Mutating a nanobody against a mycobacterial ANTAR protein

The target is the ANTAR domain-containing protein of Mycobacterium mantenii: MVDDRTLGSLSLYASDPGALDDTARNLAQLVATHAALAIGDAERTTRLRQAMTNRDVIGQAKGILIERHRITADEAHDLLVRASKQINRKVVDLAQDLAATGQVVIP

The starting nanobody, numbered sequentially along its chain: QVQLVESGGGLVQPGGRLRLSCAASGFTSSIYKMQWYRQSPGTERELVAAIHIDIGYTDYGDSVKGRFTISRDNAKTTVYLEMNSLKPEDTATYYCSALDKRGRYWGRGTQVTVSS

The two are predicted to dock like this:
């Protein structure tokens, strides 16, 4: 069953069957274009928010390491990267464990 | 009272293996790093291996890399040193060390002797 409210507004425009087909096709293309643009904008916004969240948690983890080990921010970042490679876990995941619990859980 | 107790030392032939243990007790704050050091008579104490408890990173002295492995018991504040392919030059007193927010602590040491 199709909801005729959506289709009914389209059927009011023409008495020529060919013109109705072209109008409906043009309208569908316009709606599809707007939907594609909206999806693209939403995807970009999601990627930016995720990147900002990751940067924040890595900064928190670096702050913990700087204080504990009496090292610089660059040294703390290097330590996270070296640990990430050795344990085979992403830097952001190690940082999340450290920020949340104060240590990384090794499986 | 804070204690670090090493065990597992002894006499072993060249090419042999030993496992050292270090049990930590009495700490009131979280230990974030544990290490093994060794010292032979007439030499300075040298770092053998380290484990960063907080981030899980391990590191080794050049002379033992590939032969020794540091690990820990997830349920306890105990670290191990697996020593393989032992050489006479590995003969030393082995010391456990731990760091927390208050500073560094040392164990009494355990003797490892590699001789035929």
């Amino acid at each position: 069953m199709v909801d005729d409210r959506t289709l009914g507004s389209l059927s009011l425009y023409a008495s020529d069957p060919g013109a109705l087909d072209d109008t409906a096709r043009n309208l569908a293309q316009l709606v599809a274009t707007h939907a594609a643009l909206a999806i693209g904008d939403a995807e970009r916004t999601t990627r930016l928010r995720q990147a900002m969240t990751n940067r924040d948690v890595i900064g928190q983890a670096k702050g913990i390491l700087i204080e504990r080990h009496r090292i610089t921010a660059d040294e703390a970042h290097d330590l996270l990267v070296r640990a990430s490679k050795q344990i085979n876990r992403k830097v952001v995941d190690l940082a999340q464990d450290l920020a949340a619990t104060g240590q990384v859980v090794i499986p | 009272q804070v204690q670090l107790v090493e065990s597992g030392g002894g006499l072993v032939q060249p090419g042999g293996r030993l496992r050292l243990s270090c049990a930590a007790s009495g700490f009131t704050s979280s230990i974030y790093k544990m290490q093994w050091y060794r010292q032979s008579p007439g030499t300075e104490r040298e770092l053998v291996a380290a484990i960063h408890i907080d981030i899980g990173y391990t590191d080794y002295g050049d002379s033992v890399k590939g032969r020794f492995t540091i690990s820990r018991d997830n349920a306890k504040t105990t670290v191990y040193l697996e020593m393989n392919s032992l050489k006479p030059e590995d003969t030393a007193t082995y010391y456990c060390s731990a760091l927390d927010k208050r500073g560094r602590y040392w164990g009494r040491g355990t003797q490892v002797t590699v001789s035929s």

All structures, and all verdicts on whether binding rises, falls or holds, are computed rather than measured.

Do H52I and Y57K make the starting nanobody a better or a worse binder?

Result: A worse binder, by prediction, so the starting design remains the baseline. In its CDR2 loop, H52 rests against target H69, and Y57 lies across the target's helical residues L79, R82, A83 and Q86. The variant has no reliable pose. Lysine may cover that surface poorly and repel target R82.

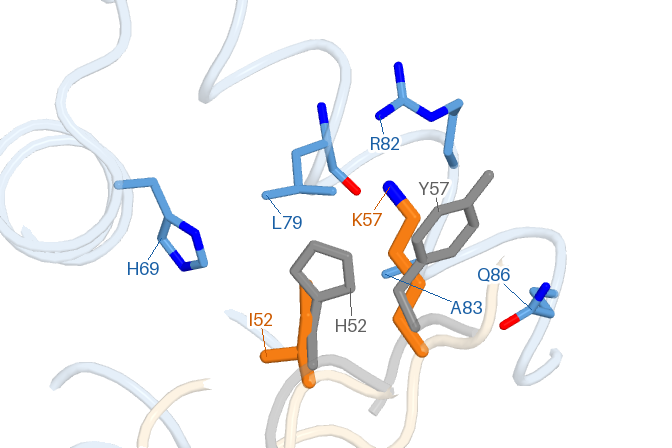
Y57K and H52I overlaid on the baseline pose near target H69, L79 and R82, with old side chains gray, new ones orange and target residues blue. Only one of the repeated predictions is pictured each time, with dashes for its possible hydrogen bonds; the text goes by what most predictions agree on, which may be fewer bonds.

Can I order D54F with G56A without worrying about losing binding?

Result: No, binding is predicted to drop. In CDR2, D54 forms a salt bridge with target R68, hydrogen bonds to target H69, touches target Q103 and pairs backbones with target V104. Its neighbor G56 only grazes the target. No dependable complex emerges, plausibly because phenylalanine cannot replace aspartate's charge or side-chain hydrogen bond.

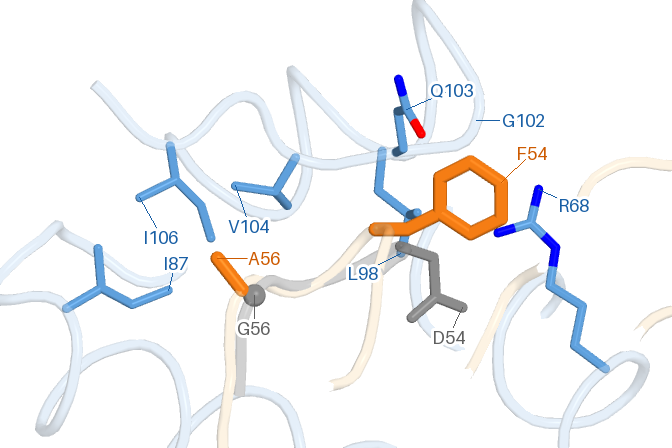
D54F and G56A overlaid on the baseline pose near target R68, Q103 and V104.

Do Y32A, I53F and I55N disrupt association with the target?

Result: Yes, predicted association is disrupted. In CDR1, Y32 leans on target R68 and H69 and hydrogen bonds to the backbone of R68. In CDR2, I53 makes little contact, while I55 nestles against target L65, L79 and L98. Losing the ring and putting a polar amide among leucines could both explain the uncertain placement.

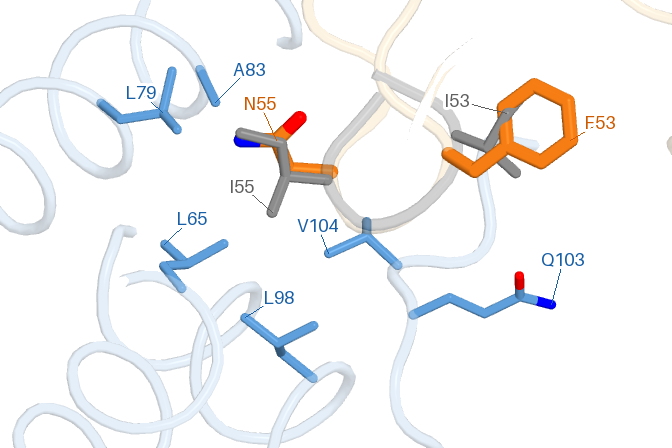
I55N and I53F overlaid on the baseline pose near target L65, L79 and L98.

Is the nanobody better or worse with Y32S, I55L and T58S?

Result: Worse, as modelled. T58, in CDR2, hydrogen bonds to target Q86 through both backbone and side chain. Serine keeps a hydroxyl there, and leucine keeps position 55 hydrophobic, but S32 is far too short to mimic tyrosine. The pose becomes unreliable, and the three effects cannot be separated.

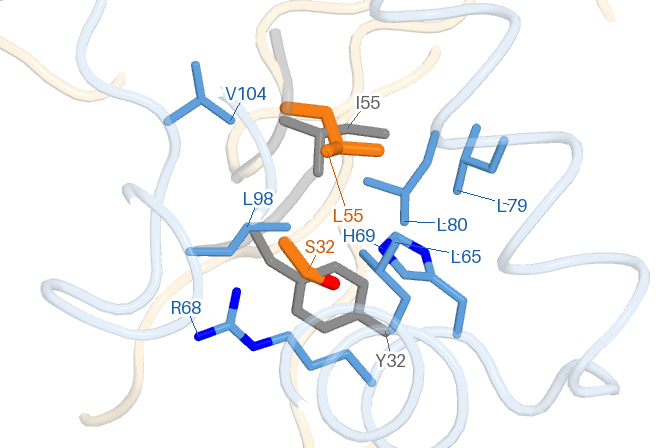
I55L and Y32S near target L65, R68, H69 and L79.

Can I order I53P with Y57P and expect to keep binding?

Result: No, binding is expected to fall. Proline removes the ring that Y57 spreads over the target helix bearing L79 and Q86. Two prolines also restrict the CDR2 backbone, which may be why no convincing pose is found.

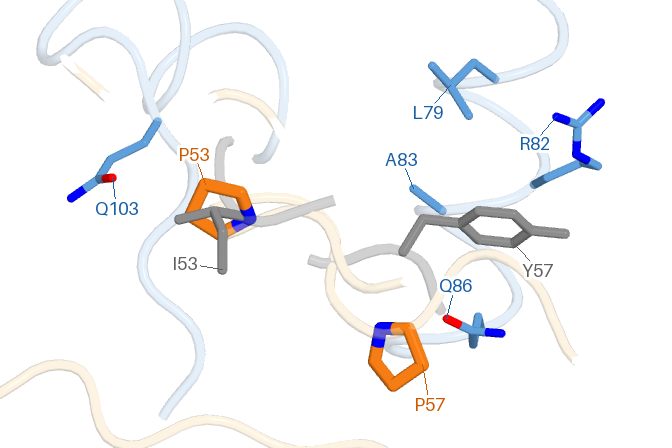
Y57P and I53P overlaid on the baseline pose near target L79, R82 and Q86.

Do I53A and I55F interfere with association?

Result: Yes, computed association weakens. I53 only brushes target Q103 and V104, so alanine gives up little direct contact. Phenylalanine keeps position 55 hydrophobic but may be the wrong shape for the target's leucine patch, though with no trustworthy pose this is conjecture.

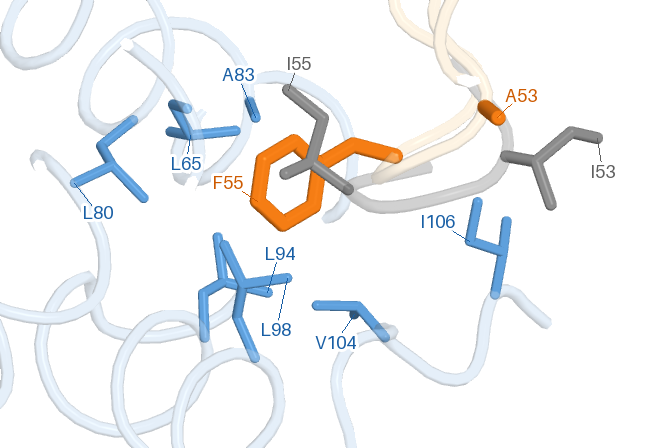
I55F and I53A near target L65, L98 and V104.

Do D54N, I55L and Y57D yield a better or a worse binder?

Result: A worse one, in the prediction. Asparagine resembles D54 in size but lacks the charge that pairs with target R68. Aspartate at 57 might attract target R82, yet it sacrifices tyrosine's broad packing surface. The variant cannot be placed with any assurance.

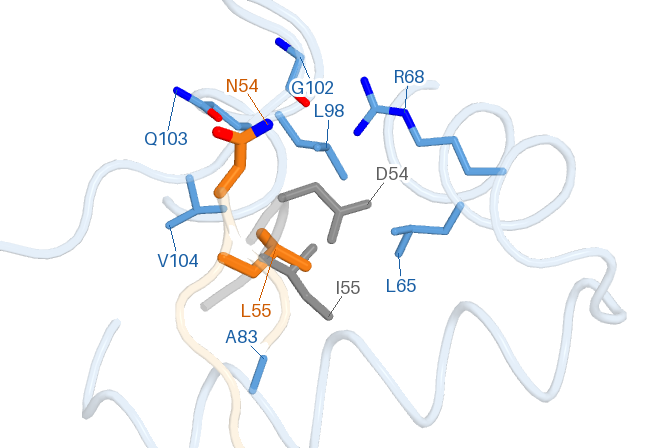
I55L and D54N overlaid on the baseline pose near target L65, R68 and L98.

Is it safe to order H52S, D54E and Y57F together?

Result: No, predicted binding declines. Glutamate preserves the charge at 54 and phenylalanine the ring at 57, yet the pose is uncertain. The longer acid may fit poorly against target R68 and H69, or the loss of the H52 ring or Y57 hydroxyl may matter.

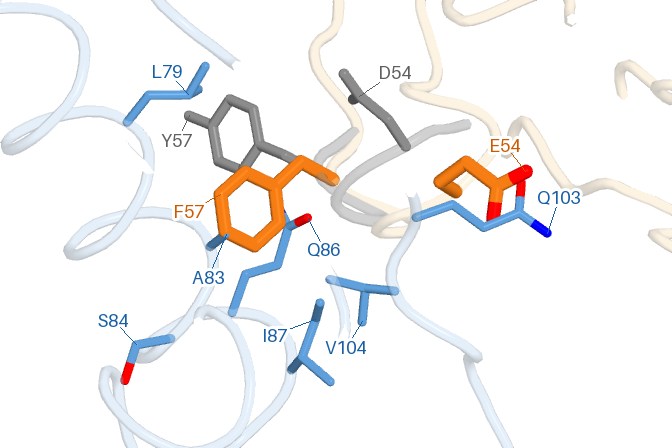
D54E and Y57F overlaid on the baseline pose near target L79, Q86 and V104.

Do S29G and K101S disrupt association with the target?

Result: No, predicted association is about the same, and the baseline is kept. Neither position 29 in CDR1 nor 101 in CDR3 touches the target consistently, before or after mutation, which probably explains the tolerance.

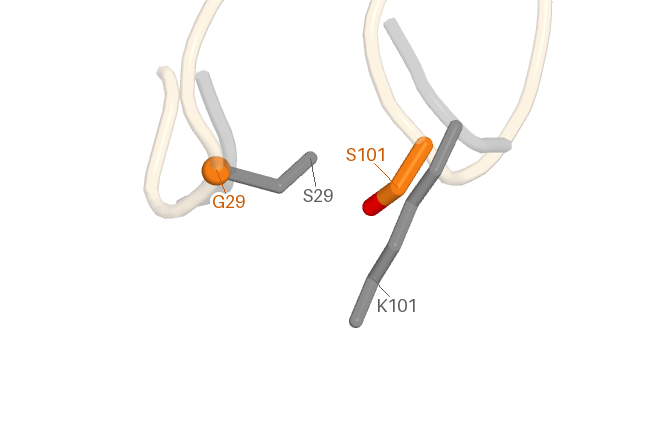
K101S and S29G, with no target residue close enough to draw.

Do I53M, D54H and T58I make a better or a worse binder?

Result: A worse binder, as computed. Histidine removes the negative charge facing target R68, and isoleucine removes the hydroxyl facing target Q86. Either could account for the poorly defined complex, and the part played by M53 is unknown.

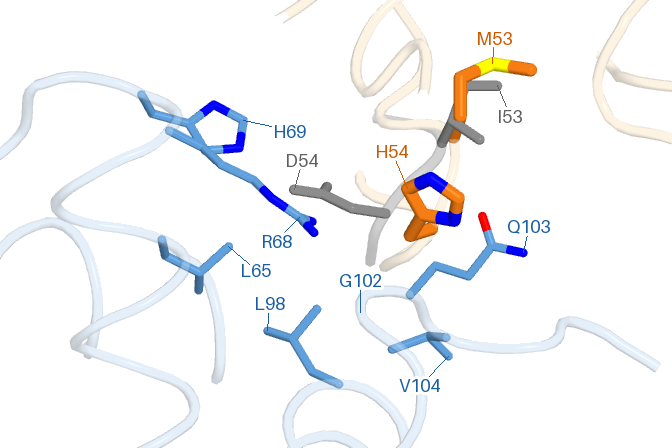
D54H and I53M overlaid on the baseline pose near target R68, H69 and Q103.

Can I order D54N with G56V without losing binding?

Result: No, a loss is predicted, and no firm pose emerges. N54 again forfeits the salt bridge to target R68. Valine adds branched bulk where G56 skims target Q86, I87 and I106, and might crowd that spot.

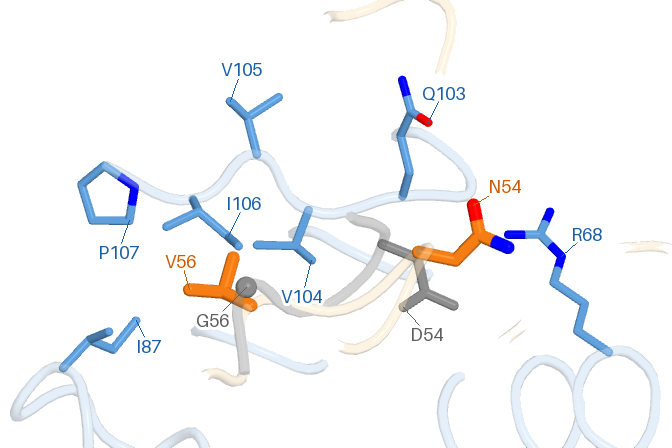
D54N and G56V near target R68, I87 and I106.

Do Y32E and I55V disturb association?

Result: Yes, modelled association suffers, and the placement is doubtful. Glutamate could in principle pair with target R68, but it lacks the flat face that Y32 presents there. Valine, one carbon smaller than I55, may reach the target's leucines less well.

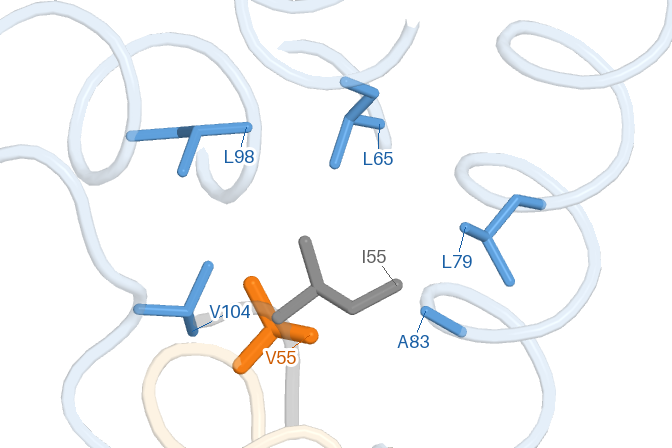
I55V overlaid on the baseline pose near target L65, L79 and L98.

Is the binder better or worse with D54I and T58N?

Result: Worse, by prediction. Isoleucine offers no polar group to target R68 or H69. Asparagine could still hydrogen bond to target Q86, though with a different geometry from threonine. No credible pose shows whether it does.

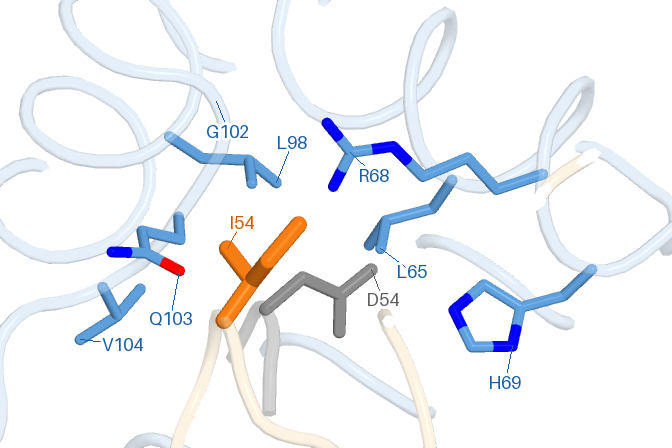
D54I overlaid on the baseline pose near target R68 and H69.

Can I order I53Y with D54T and count on keeping binding?

Result: No, binding is expected to weaken. Threonine is polar but cannot form the salt bridge D54 makes with target R68, and tyrosine adds bulk at a position that scarcely meets the target. The binding mode is left unresolved.

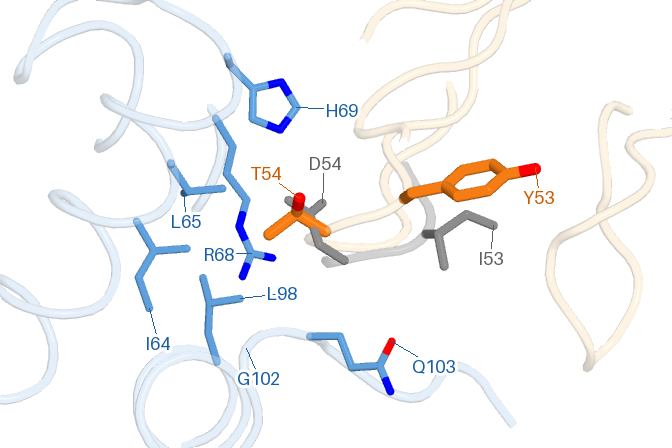
D54T and I53Y near target R68, H69 and Q103.

Do K33D, G56S and K101R disrupt association with the target?

Result: No, association is predicted to be far stronger, and this variant becomes the baseline. In CDR1, K33 had no lasting contact, whereas D33 sits against target H69. In CDR2, S56 turns glycine's glancing touch into a hydrogen bond to the backbone of target V104, plus packing on target V104 and I106. R101, like K101, makes no consistent contact.

Nearby, the nanobody's L99 now meets target H69. Y32 loses its contact with that histidine and its hydrogen bond to target R68, and D54 stops packing on target Q103. Serine seems small and polar enough to use the target loop's exposed backbone, and an acid may suit the area around target R68 and H69 better than lysine. No mutation was tested alone, so none can take the credit.

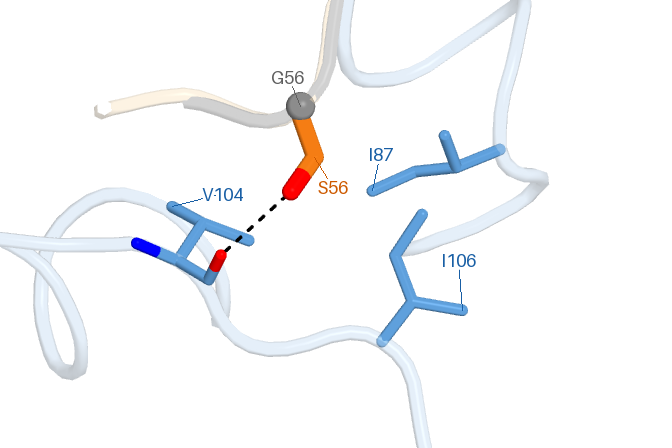
G56S near target I87, V104 and I106.

Do H52L and L99A turn this baseline into a better or a worse binder?

Result: A better binder, by prediction, and both mutations are carried forward. H52 by now only grazes target H69 and L79, while L52 packs against L79, a natural pairing of hydrophobic side chains. In CDR3, A99 gives up the contact L99 had with target H69. D54 gains packing on target R68, and T58 loses its side-chain hydrogen bond to target Q86. The leucine pairing may outweigh these losses, but its effect is not isolated.

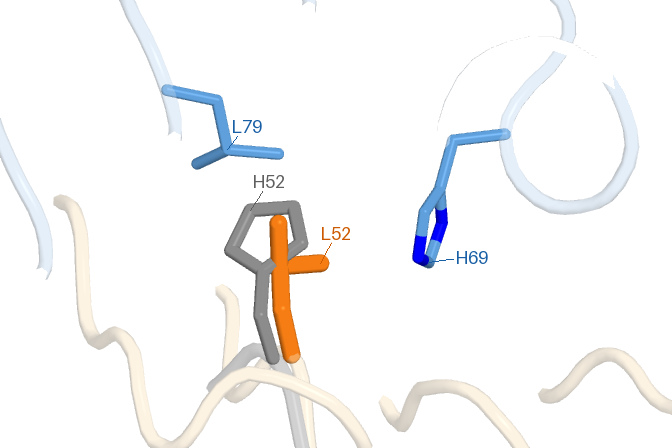
H52L near target H69 and L79.

Can I order D33A, I55L and S56F without worrying about binding?

Result: No, predicted binding drops sharply, so the baseline stands. D33 now hydrogen bonds to target H69 as well as touching it, and alanine cannot form that bond. Phenylalanine replaces the small serine bonded to target V104, while leucine reshapes the side chain resting on target L79. Any of these could explain why no reliable pose remains.

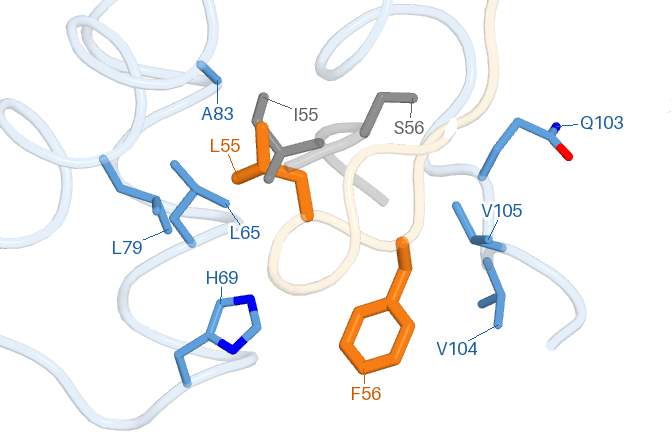
I55L and S56F near target L79, Q103 and V104.

Do Y32D, L52I and I55V disrupt association?

Result: Yes, computed association is severely disrupted, and the pose is in doubt. Aspartate removes the ring that Y32 lays on target R68. L52 and I55 both press on target L79, and although their replacements are hydrophobic, altered branching and length may loosen that fit.

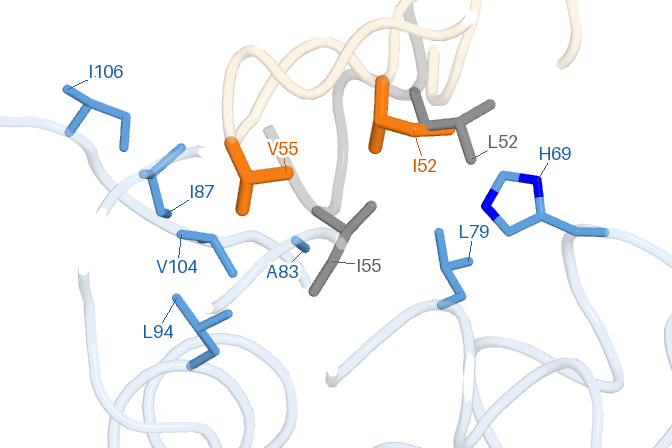
I55V and L52I overlaid on the baseline pose near target H69, L79 and A83.

Do D54K, I55N and T58Q give a better or a worse binder?

Result: A far worse binder, as predicted, with no dependable pose. Lysine puts a positive charge where D54 pairs with target R68, and asparagine puts a polar group where I55 meets target L79. Both seem likelier causes than T58Q, since T58 now bonds to target Q86 only through its backbone.

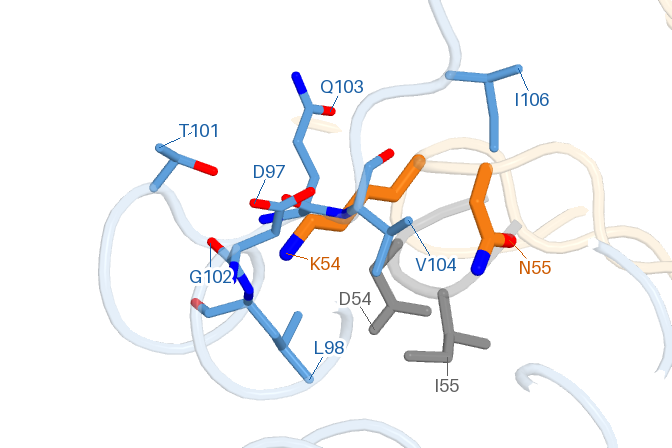
D54K and I55N overlaid on the baseline pose near target L98, Q103 and V104.

The best design carries K33D, H52L, G56S, L99A and K101R: QVQLVESGGGLVQPGGRLRLSCAASGFTSSIYDMQWYRQSPGTERELVAAILIDISYTDYGDSVKGRFTISRDNAKTTVYLEMNSLKPEDTATYYCSAADRRGRYWGRGTQVTVSS

It is predicted to bind far better than the starting nanobody, with moderate confidence in its modelled interface.

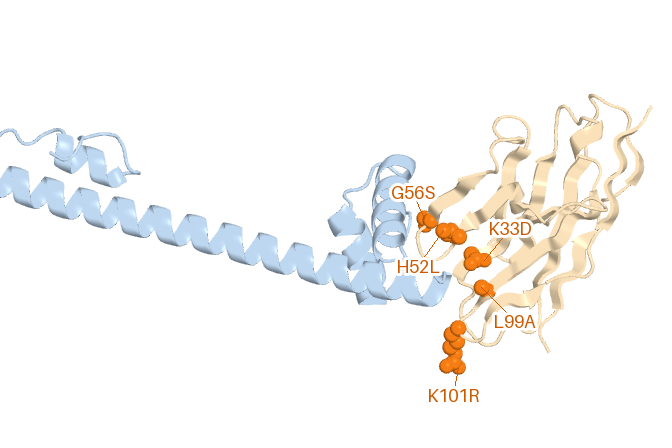
The final complex, with the target pale blue, the nanobody pale orange and side chains that differ from the start as orange spheres.

What does this target want from a binder? The predictions favor an interface carried by CDR2, with help from CDR1. Target R68 and H69 are met by two short acids and a ring: D54 forms a salt bridge with the arginine, both D54 and D33 hydrogen bond to the histidine, and Y32 packs on the arginine. Target L79 draws the hydrophobic L52 and I55, along with Y57, which also covers target R82, A83 and Q86 and hydrogen bonds to R82. The small, polar S56 and the backbone of D54 bond to the backbone of target V104, while the backbone of T58 bonds to target Q86.

The predictions argue against replacing Y32, D54, I55 or Y57, even with similar residues, and against prolines in CDR2 or hydrophobic bulk at 56. Nanobody positions 29 and 101 appear more forgiving. Because every round combined mutations, these preferences are inferences about individual positions.